Researcher: The target is major sperm protein from Rhabditomorpha: MLYDSEDHSLFLTPRVCYFSAAKGGASRHMMVNGSSQRMAIKIKCSNNEIFRVSPVYCMLEPGGSQRLQIVRDPGEAKTDKIVLLYRYTTLTNPRDVFTDLEGDDGMFPTHKKIIALVARDDIDFTLAPTTNLKSILKAYPQC

The starting minibinder is: VNDDKITIEIVRKIVKGITIYIVYGIGPKGNKYELLPFKSLKDYKKNEKKIKRVAKLYVKDQEQ

Co-folded model of the target and the binder:
Amino acid sequence: MLYDSEDHSLFLTPRVCYFSAAKGGASRHMMVNGSSQRMAIKIKCSNNEIFRVSPVYCMLEPGGSQRLQIVRDPGEAKTDKIVLLYRYTTLTNPRDVFTDLEGDDGMFPTHKKIIALVARDDIDFTLAPTTNLKSILKAYPQC
Amino acid sequence: VNDDKITIEIVRKIVKGITIYIVYGIGPKGNKYELLPFKSLKDYKKNEKKIKRVAKLYVKDQEQ
């Protein structure tokens, strides 16, 4: 759904991942700060009971990178999502960035990116993350 | 370190009348990874150095 350009300055790849619903699994993603400013990141999941995500908070300096790991337990075939929030900041603790909500200064918007977490019955994972050129267009139609 | 070769491939696709460009990274073993969408080749060129760096980071992470 969201095909954000580099003008938001956070690279996030991939934006869709697939799991066997019956077996669960893991997916590794990369976050890269392509901007010239420090950013704080908070990662939310639509289903915290079945997914584990690491990290939940982090800080990326300009040019910095961080792996995002997503692990799913066995469960029902269902689509869920990761919501990645980021803000430019001069603060050093990412938790402080997201607890200082707009009372004082609403000038620093929160940017958002989404990862689709698609779980299907009986997907055959020959564990080559590389043989599945996932059609981002089928899972993420233009909205 | 930087001796792994990553090749960039860009595929133009039209979805519901809208042109989208998909960047793929091809690792040294020939494995192909879908990375990022963008709306124009001009946007790719503007960000090419950064996109190539993202591709290297991601492919290395996947293949370690």

Modeller: All structures and binding effects here are computed, and would need experiments to confirm them.

Researcher: What happens with L35Y, Q62Y and Q64W in the binder?

Modeller: They are predicted to weaken binding greatly. Originally, binder L35 makes a backbone hydrogen bond to target T13, Q62 bonds to target R28's backbone, and Q64 grazes target R67. The variant cannot be placed reliably, so no single aromatic can be blamed.

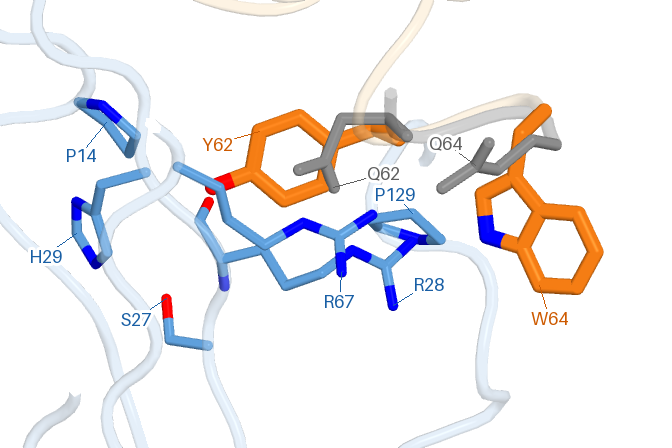
Q62Y and Q64W overlaid on the earlier pose near target R28 and R67, with old side chains gray, new ones orange and target residues blue. Here and below, any dashes link polar atoms that lie close in one sampled model; the description keeps to bonds found in a majority of the models.

Researcher: And I18K, D61L and E63Y?

Modeller: This variant is expected to be a much weaker binder, with no dependable pose. Binder I18 and E63 have no lasting contacts, but D61, on the helix, forms salt bridges with target R28 and R67. Leucine cannot, making it the likeliest cause.

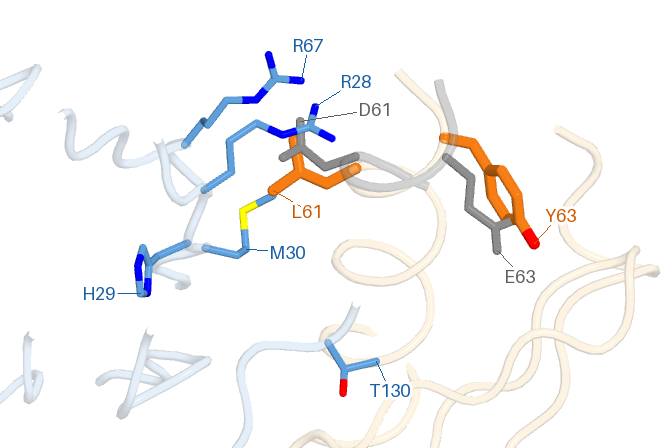
D61L and E63Y near target R28, M30 and R67.

Researcher: What about P37F, in the third strand?

Modeller: It is expected to help, and this variant becomes the template for further substitutions. Proline rests against target Y3, whereas phenylalanine only brushes target E6 in a shifted pose. These contacts don't explain the gain.

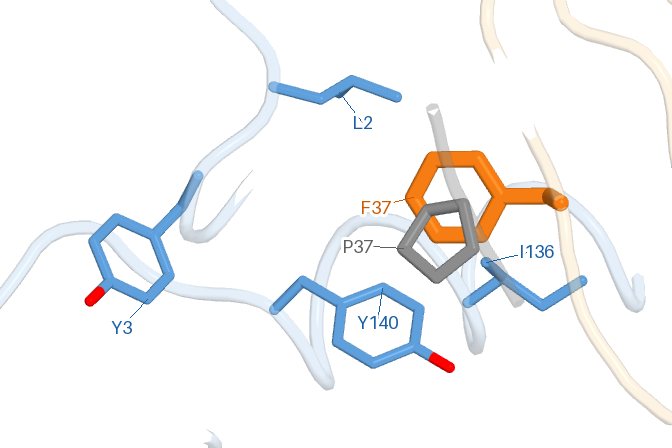
P37F with target L2, Y3, I136 and Y140.

Researcher: How does D61Q fare?

Modeller: It is expected to reduce affinity sharply. Glutamine keeps contact with target R28 and M30 and bonds to target H29's backbone, but loses the salt bridge to target R67, which probably matters more. As the pose moves, binder Q62 also loses its hydrogen bond, and binder D43 approaches the like-charged target D4.

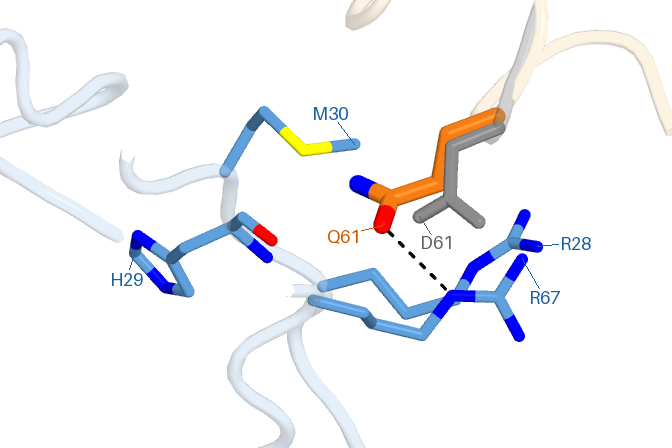
D61Q with target R28, H29, M30 and R67.

Researcher: And K39M with N47Q?

Modeller: The pair is expected to hurt considerably. The pose shifts, and binder M39, in a loop, only skims target Y3 and D4. On the helix, Q47 still touches target H8 but lacks asparagine's hydrogen bond, perhaps because its amide reaches too far.

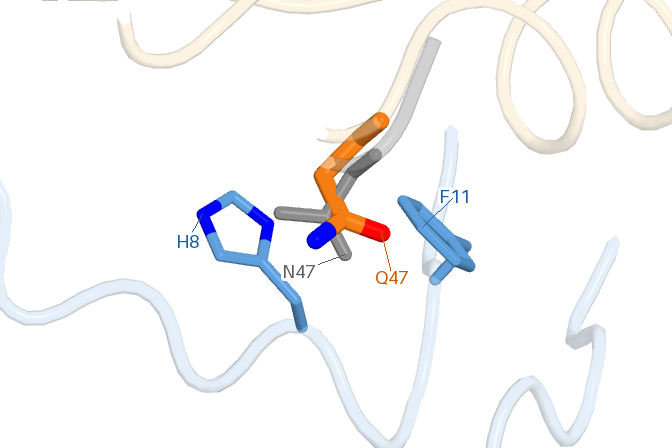
N47Q beside target H8 and F11.

Researcher: What about L36F with K39M?

Modeller: These are predicted to strengthen binding, and both join the template. Binder residue 36 moves from target F11 to T13, M39 meets target L2, and binder E34 gains a hydrogen bond to target T131. This apparently outweighs the helix contacts lost in the new pose, though neither substitution can take sole credit.

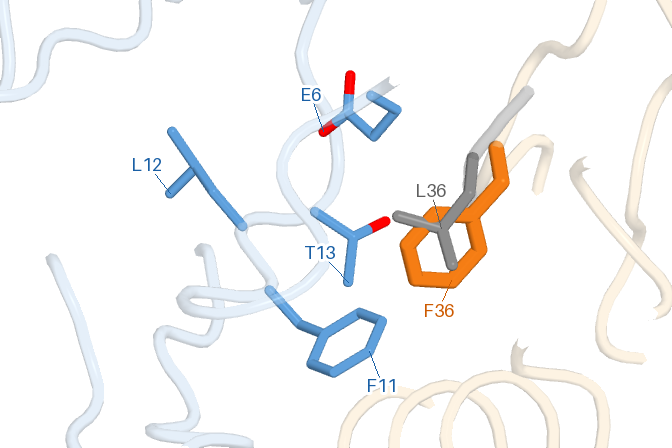
L36F among target E6, F11, L12 and T13.

Researcher: What does F37G do?

Modeller: A much weaker binder is expected. In this template, binder F37 lies against target T131 and I136, while glycine scarcely reaches target Y3. Removing the ring probably costs packing and may loosen the strand.

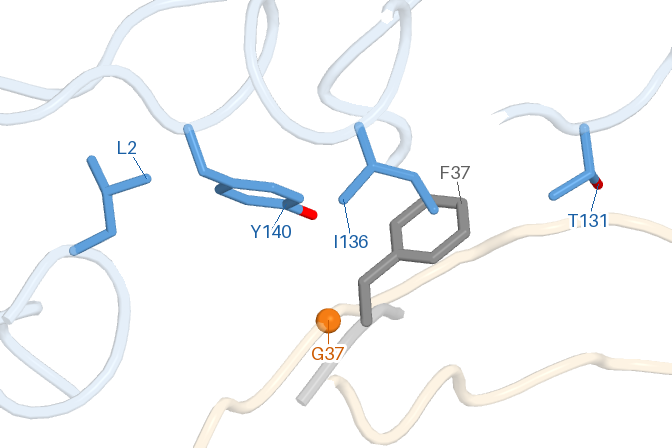
F37G with target L2, T131, I136 and Y140.

Researcher: And D43E, on the helix?

Modeller: Predicted affinity is essentially unchanged, so the template keeps aspartate. A hydrogen bond to target H8 gives way to packing against target M1, seemingly an even trade.

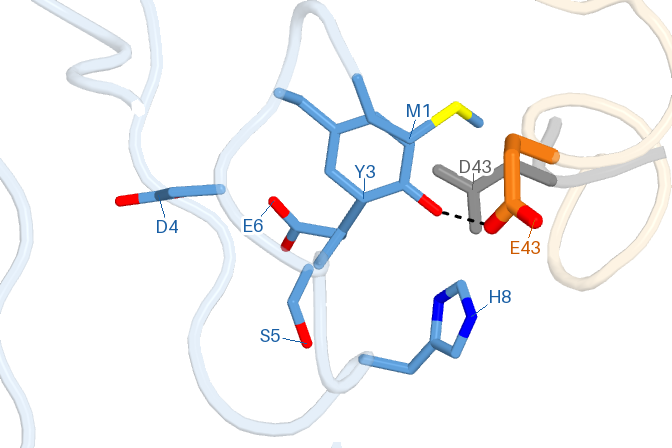
D43E near target M1, E6 and H8.

Researcher: How about N47H, K50T and D61N?

Modeller: Together they are predicted to weaken binding severely, leaving no trustworthy pose. In the template, N47 touches target H8, K50 lies on target F11 and bonds to target G34's backbone, and D61 pairs with target R67. Losing that salt bridge again is a plausible contributor.

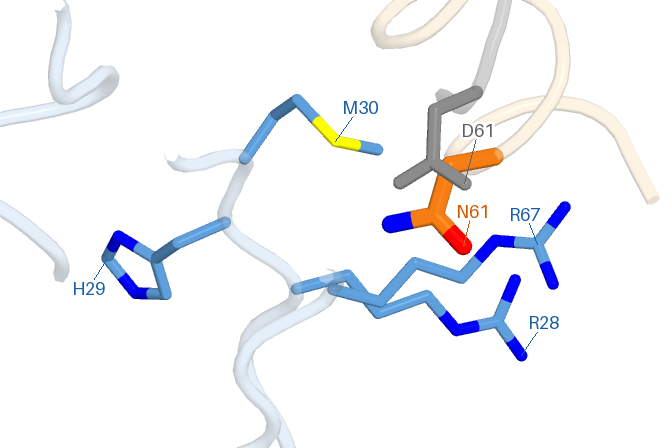
D61N with target R28, M30 and R67.

Researcher: And E34D with V54I?

Modeller: They are expected to reduce affinity substantially. The shorter binder D34 loses glutamate's hydrogen bonds to target T131. Isoleucine covers target F11 and V32 as valine does, but binder Y58 loses contact with target T13. Either shorter reach or added bulk could be responsible.

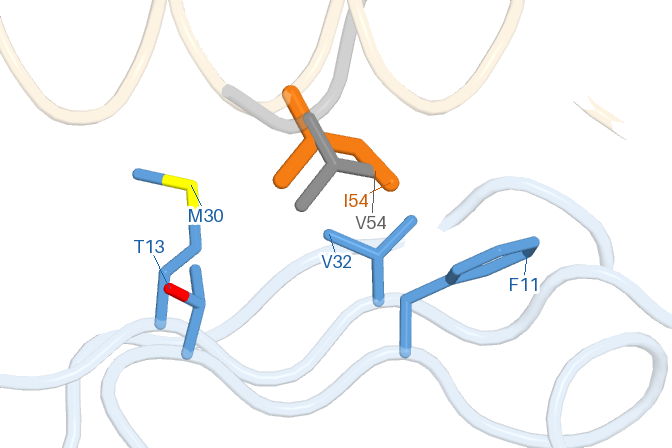
V54I among target F11, T13, M30 and V32.

Researcher: What about F36I?

Modeller: It is expected to hurt greatly. Isoleucine leaves target T13 for F11, where the original leucine sits. Some helix contacts return, but binder E34 loses its bond to target T131. An aromatic ring seems to suit this position better than a branched aliphatic chain.

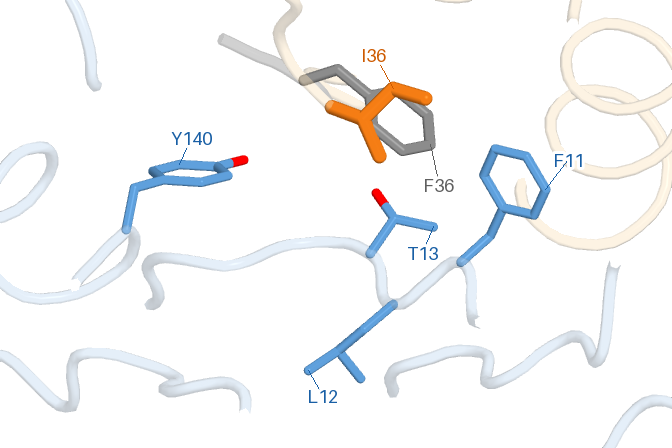
F36I with target F11, L12 and T13.

Researcher: And K32P, F38V and M39F?

Modeller: This combination is expected to enhance affinity and becomes the template. Binder P32 meets target I136, where lysine has no steady partner, F39 trades target L2 for S5, and V38 remains peripheral. The pose shifts, taking binder F37 from target I136 to Y3 and D4, and binder F36 from target T13 to E6. A closer fit to the target's N-terminal loop may explain the gain, but the individual contributions are unresolved.

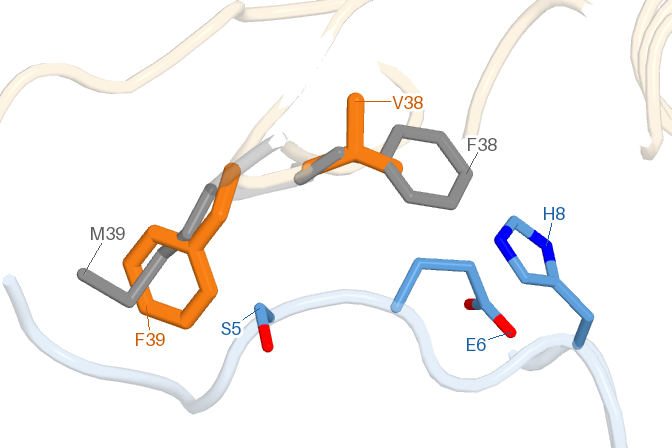
M39F and F38V near target S5, E6 and H8, with the old binder overlaid on the new pose.

Researcher: What happens with E34L and D61E?

Modeller: The variant is expected to be a far weaker binder and has no reliable placement. Leucine cannot reproduce binder E34's hydrogen bond to target Y3. E61 keeps the charge, but its length may misalign the salt bridges to target R28 and R67. Either could be at fault.

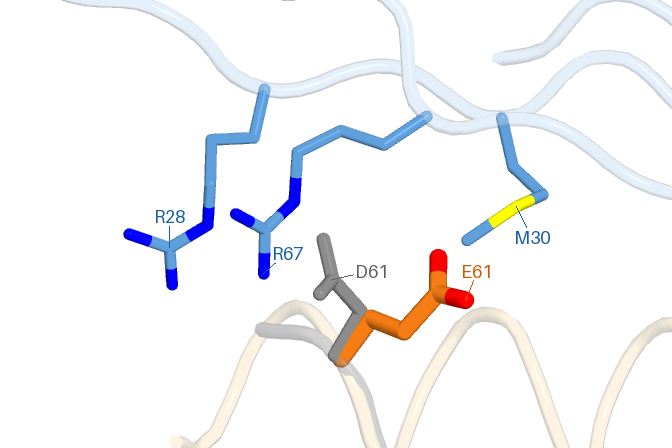
D61E overlaid on the earlier pose beside target R28, M30 and R67.

Researcher: And E9M with N47Q?

Modeller: These are predicted to weaken binding markedly. Binder residue 9, in the first strand, loses a marginal contact with target L133, and Q47 again lacks the hydrogen bond to target H8. The binder shifts, separating its P32 from target I136 and costing F37 its packing against target Y3 and backbone pairing with target E6.

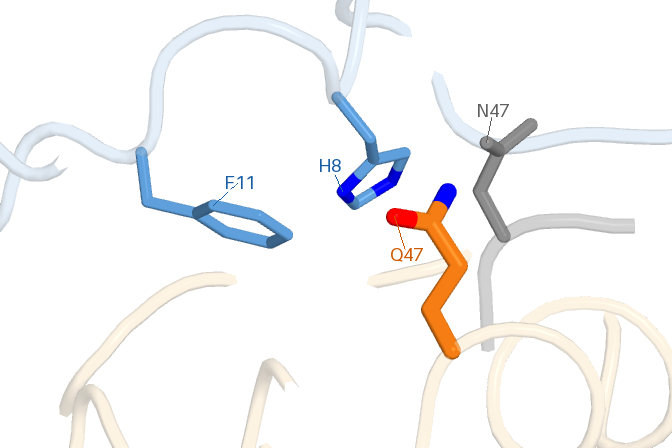
N47Q with target H8 and F11.

Researcher: How about E34S, F39D and D43N?

Modeller: They are expected to hurt badly. The template's E34 bonds to target Y3, F39 rests on target S5, and D43 bonds to target H8. With no credible pose for the variant, it is unclear which change matters.

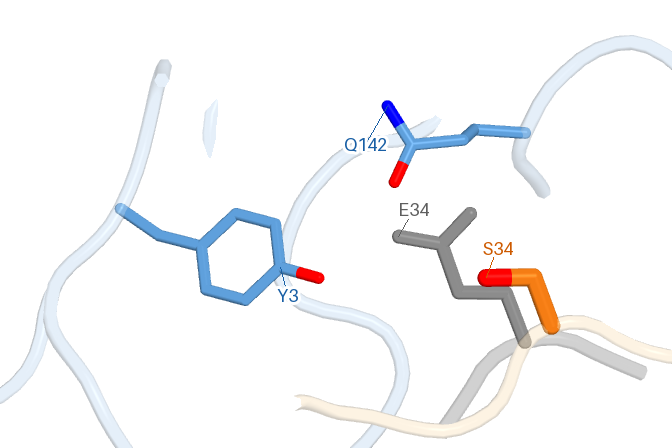
E34S overlaid on the earlier pose near target Y3 and Q142.

Researcher: And F37P, D43E and N47Q?

Modeller: They are expected to reduce affinity. Binder F37 contacts target M1, Y3, D4 and S5 and pairs with target E6's backbone. Proline, lacking both the aromatic ring and a backbone NH, gives these up. Binder Q47 again loses its bond to target H8, though E43 bonds to target E6 and H8, perhaps softening the loss.

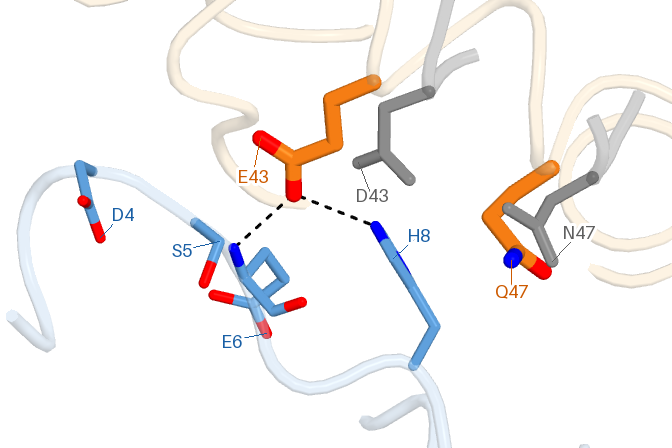
D43E and N47Q near target S5, E6 and H8.

Researcher: Which design is best overall?

Modeller: The template carrying K32P, L36F, P37F, F38V and K39F is expected to be a much stronger binder than the start, with a confidently modelled interface: VNDDKITIEIVRKIVKGITIYIVYGIGPKGNPYELFFVFSLKDYKKNEKKIKRVAKLYVKDQEQ

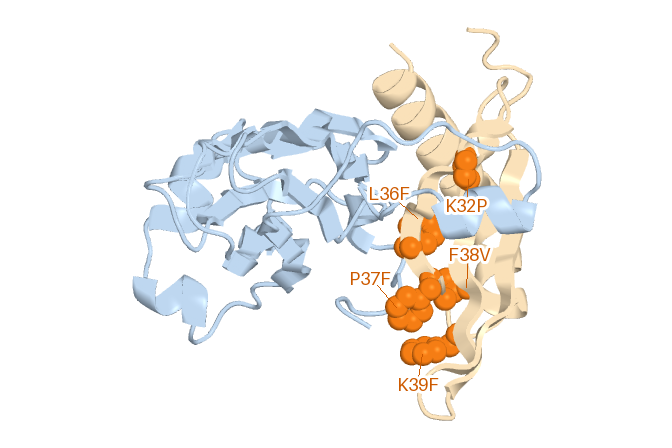
The final complex, with the target pale blue, the binder pale orange and side chains changed from the start as orange spheres.

Researcher: What does this target want from a binder?

Modeller: The predictions favor phenylalanines at binder positions 36 and 37, against target F11 and the N-terminal loop, beside binder L35's backbone bond to target T13. Binder P32, V38 and F39 are supported only as a group.

On the helix, they favor aspartate at 61 facing target R28 and R67, probably asparagine at 47 for target H8, and either acidic residue at 43. Binder K50, I51, V54 and Y58 provide nonpolar packing across target F11, P14, M30 and V32, although none is varied alone.

They argue against neutralizing binder D61 or placing glycine at 37 or isoleucine at 36. Proline at 37 also fares worse than phenylalanine. Replacing binder E34 or lengthening N47 or D61 looks risky too, though that evidence comes only from combined substitutions.